Side-chain swaps in a minibinder against a Burkholderiaceae surface antigen domain

The surface covered by this binder had two parts: a largely hydrophobic stretch of helices, and neighbouring strands where aromatic side chains sat among polar and charged ones. It belonged to a surface antigen domain-containing protein from Burkholderiaceae, and the sequence here may be just one domain of it. Every structure and every effect on binding described below was predicted by computer, and none was measured.

Target sequence: MTRHPLLRTTLLCAALLAPAAPAFAYLDTFIHGTVIGNMSQKESASLAQSVGKVLNDGTDGTMAPWTSPAQGKRKPIEGQLTPLRSKTDKGQSCRQLKMQLRRADQEDNWTGWFCKQSDGRWRSRKVADD

Starting minibinder, 79 residues: DEEYKLLASIVIDLDLKGGRKRYRVEIYEKDGMFIIEVEYKGELVYEVEIDEDEVEDYKDEKNLKNLILFILIFIILNN

Predicted structure:
């Protein structure tokens, strides 16, 4: 279906009429305001391993806790990883994951889909709701 | 029918397995859709489209933060 260029432009005009792409100019600021964006190598590797395990082995509806590995005086990250639903989409096994991460006064809350690739790795992407 | 219009381009540095890695996130608009591309060392490693019906949602700061988390989670899981 052809979308109205003027209507789509109007939807973006508030973001485009302010200084160059202001809606997206905040991406760097948002990254610094997230738990994920400030993780160390050990923390990000540990999270990735835990997410992979939950997506491979977890039961829909069952929360899996995760705590970041100890690193000197760094405050720990406490996480809750919950697969919510599973379905096949475009020939791939897909799972919806709820991820809640907290460190000190920062908190990340995310829900989204991962689909298993032919090489066995999980890749986040959009999956249509039924 | 319209060309891609670049809306934003930022560089993201993350401490990941294998060291500190530099990604470029580019956001394009075409026909009222947003197209978000993540590049690593000049190669496209991830792309997602946000349809016309969803664009209004991403004007909300909370939803934009969720999109950034989506991108960051993708980056982490592919390392």
């Amino acid at each position: 279906m052809t979308r109205h260029p003027l209507l789509r432009t109007t939807l973006l005009c508030a973001a485009l009429l302010a200084p160059a792409a202001p809606a997206f100019a905040y991406l760097d600021t948002f990254i610094h305001g997230t738990v994920i964006g400030n993780m160390s190598q050990k923390e990000s590797a540990s999270l990735a391993q835990s997410v992979g395990k939950v997506l491979n082995d977890g039961t829909d509806g069952t929360m899996a806790p995760w705590t970041s590995p100890a690193q000197g005086k760094r405050k720990p990250i406490e996480g809750q990883l919950t697969p919510l639903r599973s379905k096949t989409d475009k020939g791939q096994s897909c799972r919806q994951l709820k991820m809640q991460l907290r460190r000190a006064d920062q908190e990340d809350n995310w829900t989204g889909w991962f689909c298993k690739q032919s090489d066995g790795r999980w890749r986040s992407r959009k999956v249509a709701d039924d | 029918d319209e060309e891609y219009k670049l809306l934003a381009s930022i560089v993201i540095d993350l401490d990941l397995k294998g060291g500190r890695k530099r990604y470029r996130v580019e956001i394009y608009e075409k026909d009222g859709m947003f197209i978000i591309e993540v590049e690593y060392k000049g190669e496209l490693v991830y792309e997602v489209e946000i349809d016309e019906d969803e664009v209004e949602d991403y004007k909300d700061e909370k939803n934009l933060k969720n999109l950034i988390l989506f991108i960051l989670i993708f980056i982490i899981l592919n390392n």

At the start, the binder's second helix ran across both parts. Its L64, I68 and L72 covered the target from F24 to I36, while F70, I73 and L77 reached the target's W110 and F114. The binder's strands added contacts with target F24, L27 and I31, and with the region from S40 to S44. Each variant made one swap in the parent, meaning the best design up to that point.

The first variant, G32->Q, left computed binding about where it was. This binder position lay in a loop, and neither glycine nor glutamine made a lasting contact with the target, so the added amide had no partner there.

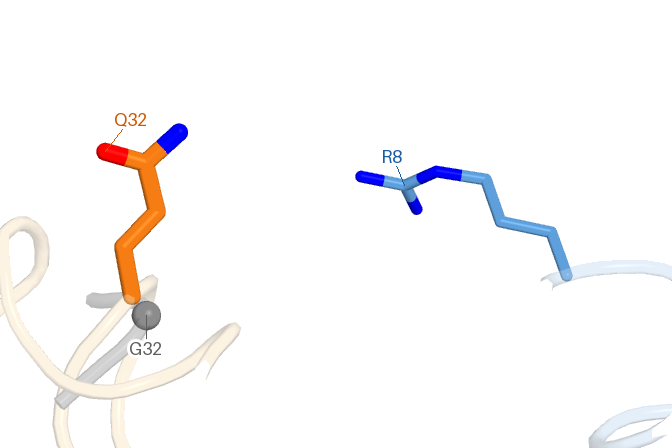
G32->Q with target R8; in the close-ups, the old side chain is gray, the new one orange and target residues blue. Each close-up shows one of several predicted models, with close polar atoms joined by dashes; a bond that most other predictions lack is treated as absent in the text.

F74->Y had a neutral predicted effect. The phenylalanine, on the second helix, only grazed target R123 and S124, and tyrosine did the same. Its extra hydroxyl found no hydrogen bond despite those polar neighbours.

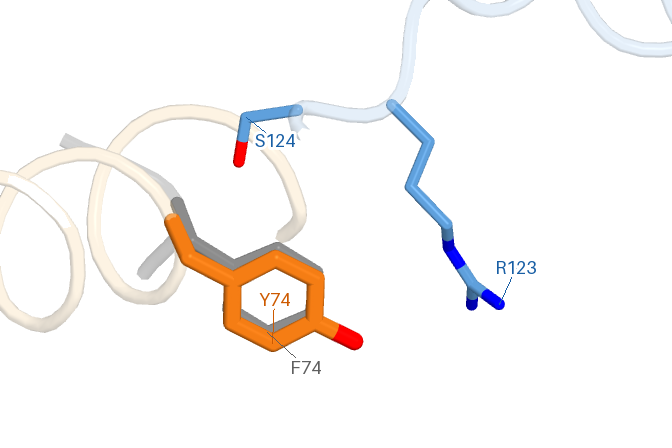
F74->Y with target residues R123 and S124.

With M33->I there was neither a predicted gain nor a loss. The swap put a branched side chain in place of a flexible one on the binder's third strand, but neither residue engaged the target.

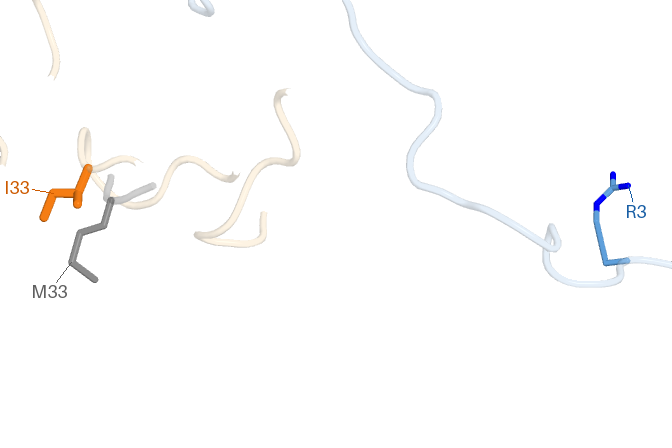
M33->I, shown with R3 of the target.

D31->E also made little difference to computed binding. Both acids, in a binder loop, lacked a stable partner on the target. Elsewhere, binder I10 took over from binder L7 in touching target F24, an exchange with no apparent net benefit.

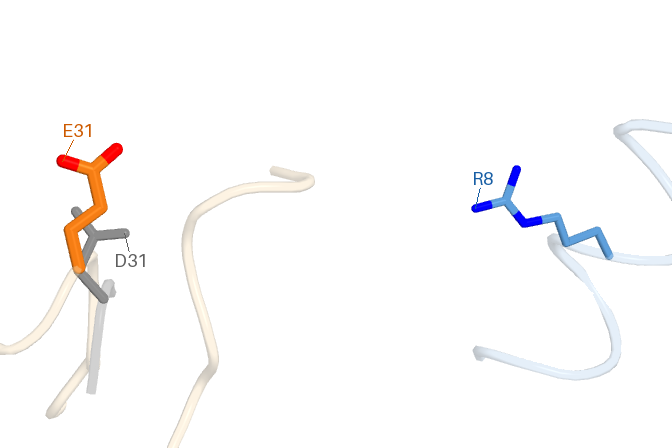
D31->E, shown with R8 of the target.

For I12->F, the predicted effect was negligible. Isoleucine on the first strand rested against target I31, and so did the larger ring. Binder I10 picked up target D28, while binder I76 lost target I36. The position seemed to have room for either hydrophobic shape without rewarding the extra size.

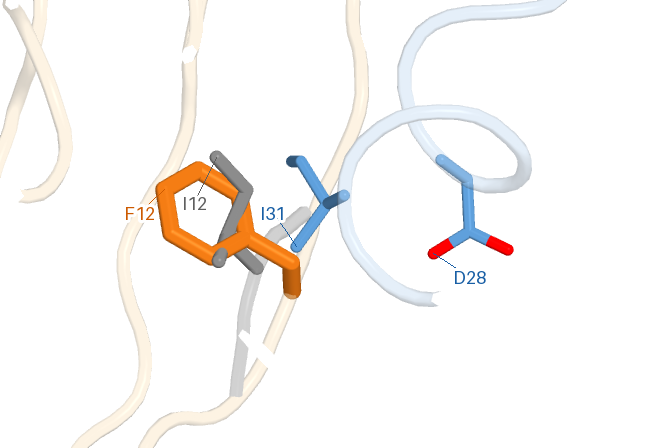
I12->F with target residues D28 and I31.

Computed binding held level with N66->I. Asparagine on the second helix had brushed target N109 and W110, whereas isoleucine kept no regular contact. The binder shifted on the target, bringing its L67 against target F24 and its L77 against target L47, while the backbone of its D15 lost a hydrogen bond to target S44. These changes may have offset one another.

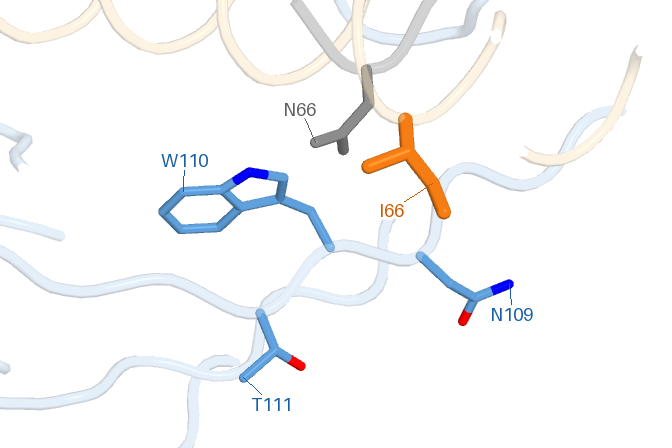
N66->I with target residues N109, W110 and T111.

L72->R produced a predicted loss. Leucine on the second helix had lain against target I36, and with arginine the binder could no longer be placed reliably, so there were no new contacts to interpret. A likely reason is that a charged group is costly to bury against a hydrophobic side chain, which cannot replace the water it gives up. The starting design remained the parent.

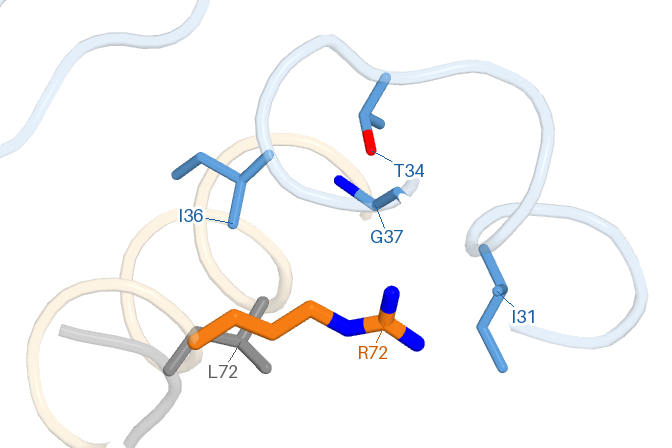
L72->R with target residues I31, T34, I36 and G37.

With L77->M, computed binding went up. Leucine, near the end of the second helix, had sat against target A48, V51 and F114. Methionine kept those partners, and its backbone formed a hydrogen bond to target R121. Being longer and unbranched, it may have fitted this hydrophobic patch while letting the helix end settle more favorably. This variant became the parent.

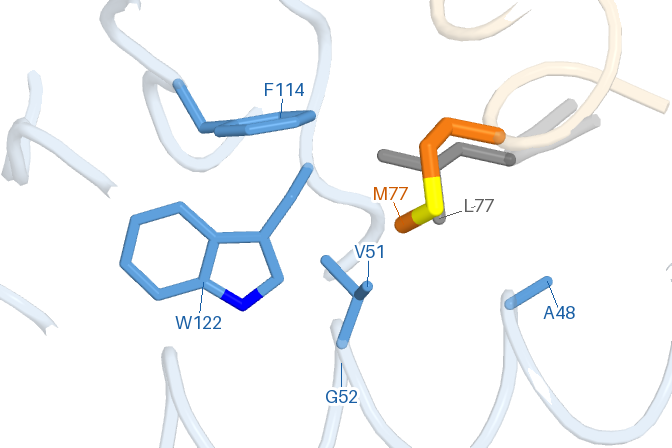
L77->M with target residues A48, V51, G52, F114 and W122.

The predicted effect of K17->Y was negative. Lysine, in the loop after the first strand, made only glancing contact with target Q41, S44 and A45, and tyrosine did no more. Binder I76 also lost its contact with target A48. A bulky ring may have suited this fairly polar edge poorly, but the contacts gave no clear explanation.

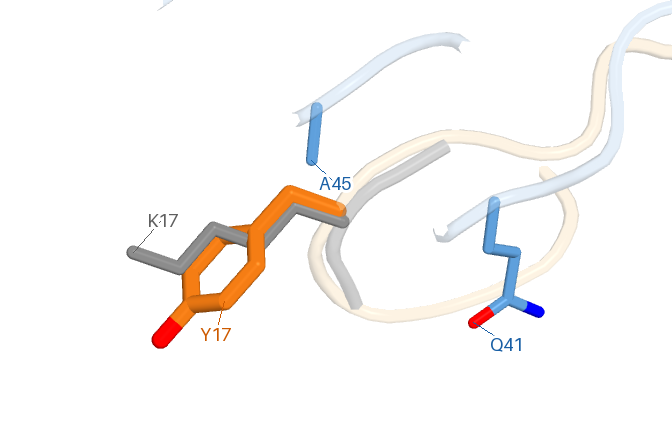
K17->Y, shown with Q41 and A45 of the target.

E49->D left computed binding essentially unchanged. Glutamate on the fourth strand had skimmed target K126, and with the shorter aspartate the binder's backbone made a hydrogen bond to that lysine. A new hydrogen bond need not bring a gain, since it often replaces one to water.

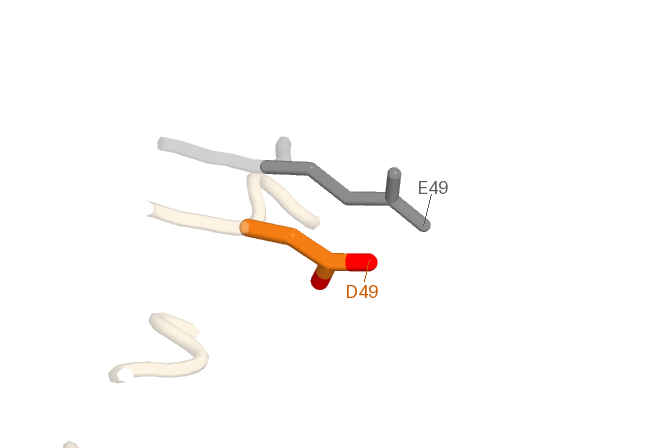
E49->D, with no target residue near enough to be drawn.

I76->V was neutral in its predicted effect. Isoleucine on the second helix had pressed against target S44 and A48, while the smaller valine only lightly touched those residues and target I36 and M39. Binder L72 gained target T34 and binder N78 gained target R123, but binder L69 lost target W110. The packing appeared to have been redistributed without improving.

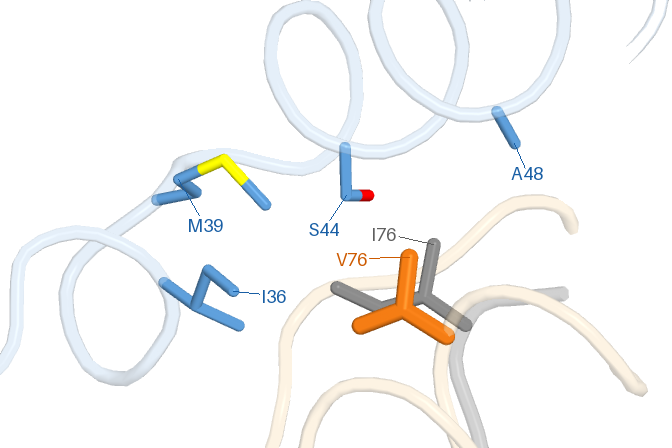
I76->V with target residues I36, M39, S44 and A48.

No appreciable predicted change came from D15->N. Aspartate on the first strand lay against target S40 and Q41, with its backbone hydrogen-bonded to target S44. Asparagine, which has nearly the same shape, preserved all of this and added a hydrogen bond to the backbone of target M39. The negative charge therefore seemed dispensable, though the parent kept its aspartate.

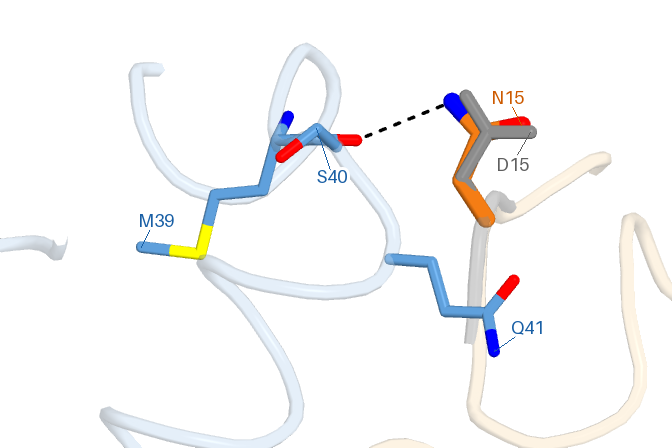
D15->N with target residues M39, S40 and Q41.

After K17->P, computed binding stayed about the same. Proline settled against target A45, which the lysine had only grazed, while binder L14 lost contact with target G37. Since this loop position tolerated proline, the earlier predicted loss with tyrosine was unlikely to have come simply from removing a positive charge.

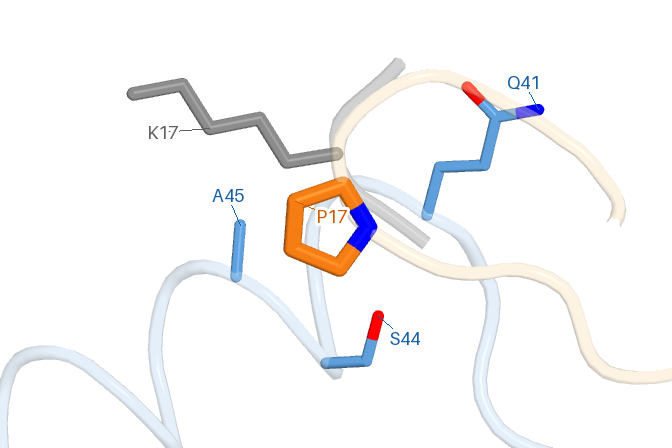
K17->P with target residues Q41, S44 and A45.

L6->M gave no predicted gain or loss. Neither side chain at this first-strand position held a contact with the target. Binder I76 again lost target A48, this time without a penalty, which suggested that the same lost contact was not enough to explain the K17->Y result.

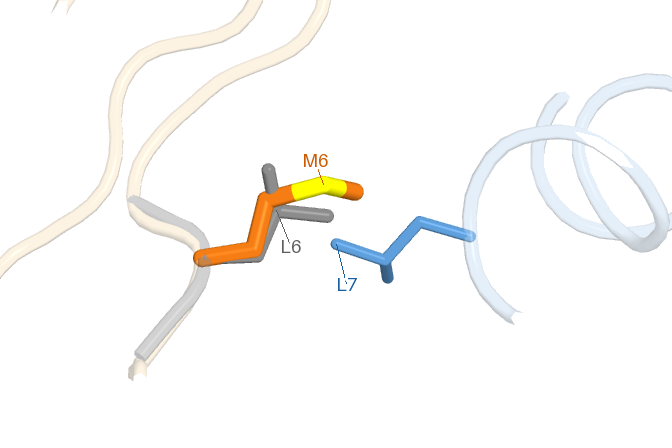
L6->M with the target's L7, the old binder laid onto the new pose.

E2->K had next to no predicted effect. It reversed a charge in the loop at the binder's amino terminus, where neither glutamate nor lysine had a consistent partner on the target.

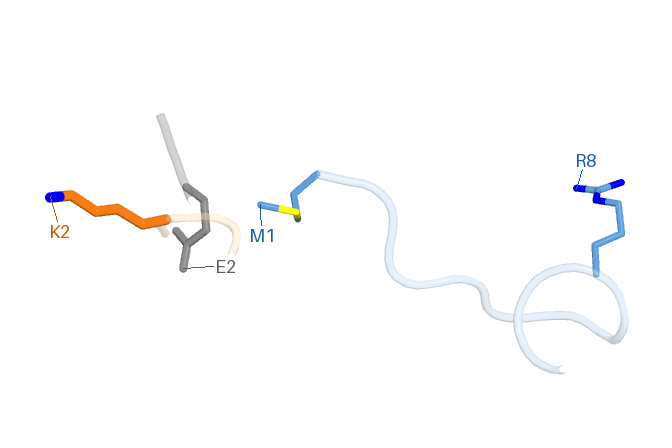
E2->K, shown with M1 and R8 of the target.

With D15->T, computed binding went down. Threonine stayed against target Q41 and formed a backbone-to-backbone hydrogen bond with it, but gave up aspartate's contact with target S40 and the hydrogen bond to target S44. Asparagine had retained both, so shape was a likelier cause than charge: threonine branches close to the main chain and may have fitted differently. The S44 bond alone was probably not the explanation, because N66->I had lost it at no net cost.

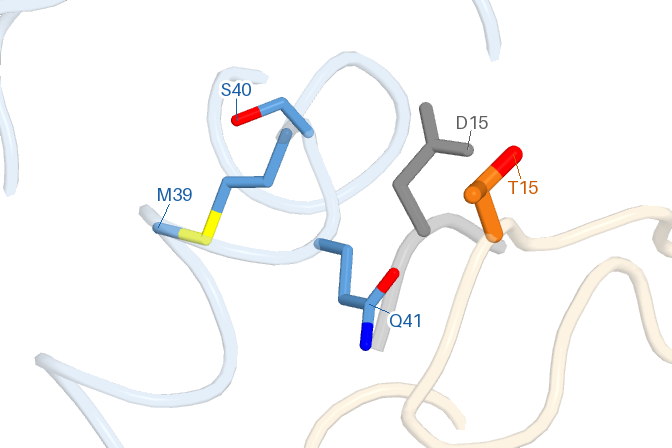
D15->T with target residues M39, S40 and Q41.

I73->M brought a predicted gain. Isoleucine on the second helix sat among target I36, M99, W110 and F114, and methionine touched the same residues, while binder I76 lost contact with target S44. The partners alone thus did not explain the result. A plausible inference is that the flexible chain fitted the pocket better, helped by the favorable way sulfur can pack against aromatic rings. The parent now carried I73->M + L77->M.

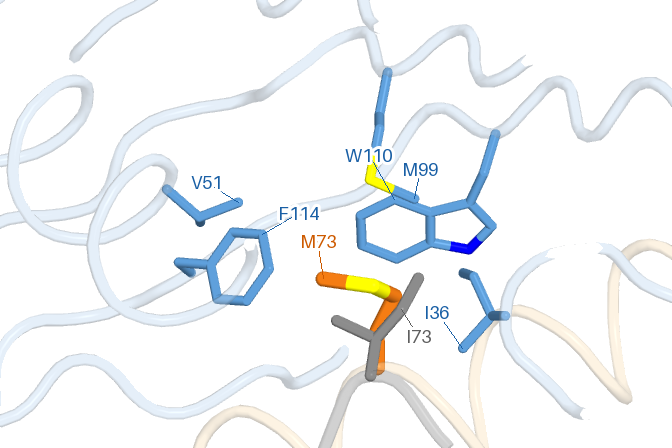
I73->M with target residues I36, V51, M99, W110 and F114.

For F70->Q, the predicted effect was positive. Phenylalanine on the second helix had leaned on target W110 and R125. Glutamine kept both and added target S124, to which its backbone also made a hydrogen bond. Binder Y46 came against S124 too, and the backbones of binder E49 and N66 formed hydrogen bonds to target K126 and W110, respectively. Binder L7 and A8, meanwhile, lost touch with target F24. The slimmer, polar side chain may have let the binder sit closer to the target's strands, outweighing what was lost at F24. This swap joined the two methionines in the parent.

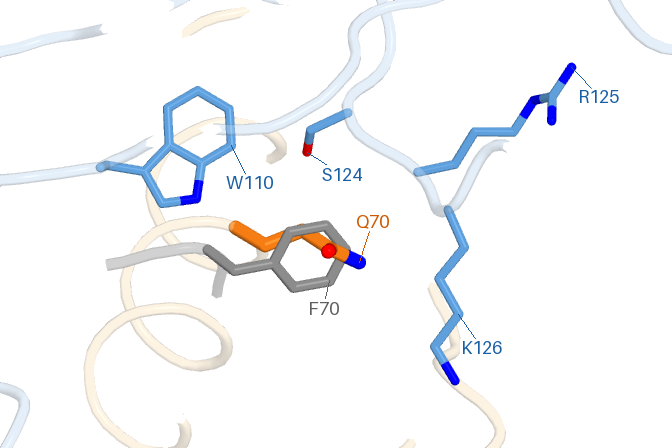
F70->Q with target residues W110, S124, R125 and K126.

F74->Y, tried on this newer parent, again left computed binding about level. By now the phenylalanine rested against target R123, with its backbone hydrogen-bonded to target S124. Tyrosine reproduced both interactions, and even in this closer arrangement its hydroxyl added no contact. Phenylalanine stayed.

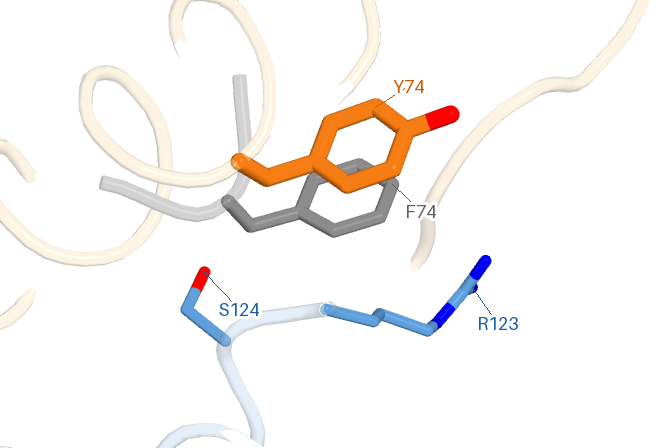
F74->Y, shown with R123 and S124 of the target.

The best design overall was F70->Q + I73->M + L77->M. It showed a large predicted gain over the starting design, and its interface was modelled with confidence.

Final sequence: DEEYKLLASIVIDLDLKGGRKRYRVEIYEKDGMFIIEVEYKGELVYEVEIDEDEVEDYKDEKNLKNLILQILMFIIMNN

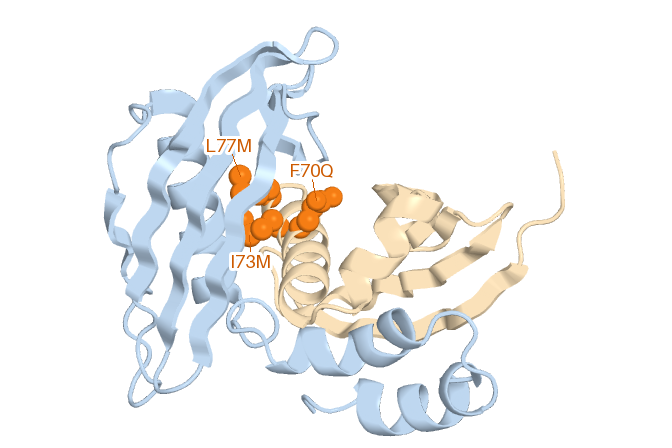
The whole final complex, with the target pale blue, the binder pale orange and the side chains that differ from the start as orange spheres.

Taken together, the predictions favored a binder helix with a hydrophobic face laid across the target's helices and adjoining strands. Methionine was preferred to isoleucine at binder position 73, among target I36, V51, M99, W110 and F114, and to leucine at position 77, against target A48, V51 and F114. Binder L64, I68, L69 and L72 continued that face over target L27, F30, T34 and I36. From the strands, binder I10, I12, I27 and F34 covered target F24, L27 and I31, although most of these supporting positions were never varied.

Along the target's R123 to K126, the predictions favored glutamine over phenylalanine at binder position 70. In the final model, binder Y46, E49, Q70 and F74 made hydrogen bonds to this stretch, each involving a backbone on one side, and binder E54 formed a salt bridge with target K126. Near target S40 and Q41, binder position 15 did about equally well with aspartate or asparagine. There was also latitude for isoleucine or phenylalanine at binder position 12, phenylalanine or tyrosine at 74, and isoleucine or valine at 76, while swaps at positions without target contacts offered nothing. The choices to avoid, as far as computed binding went, were a charged arginine in the hydrophobic face at 72, a branched threonine at 15 and a bulky tyrosine in the loop at 17.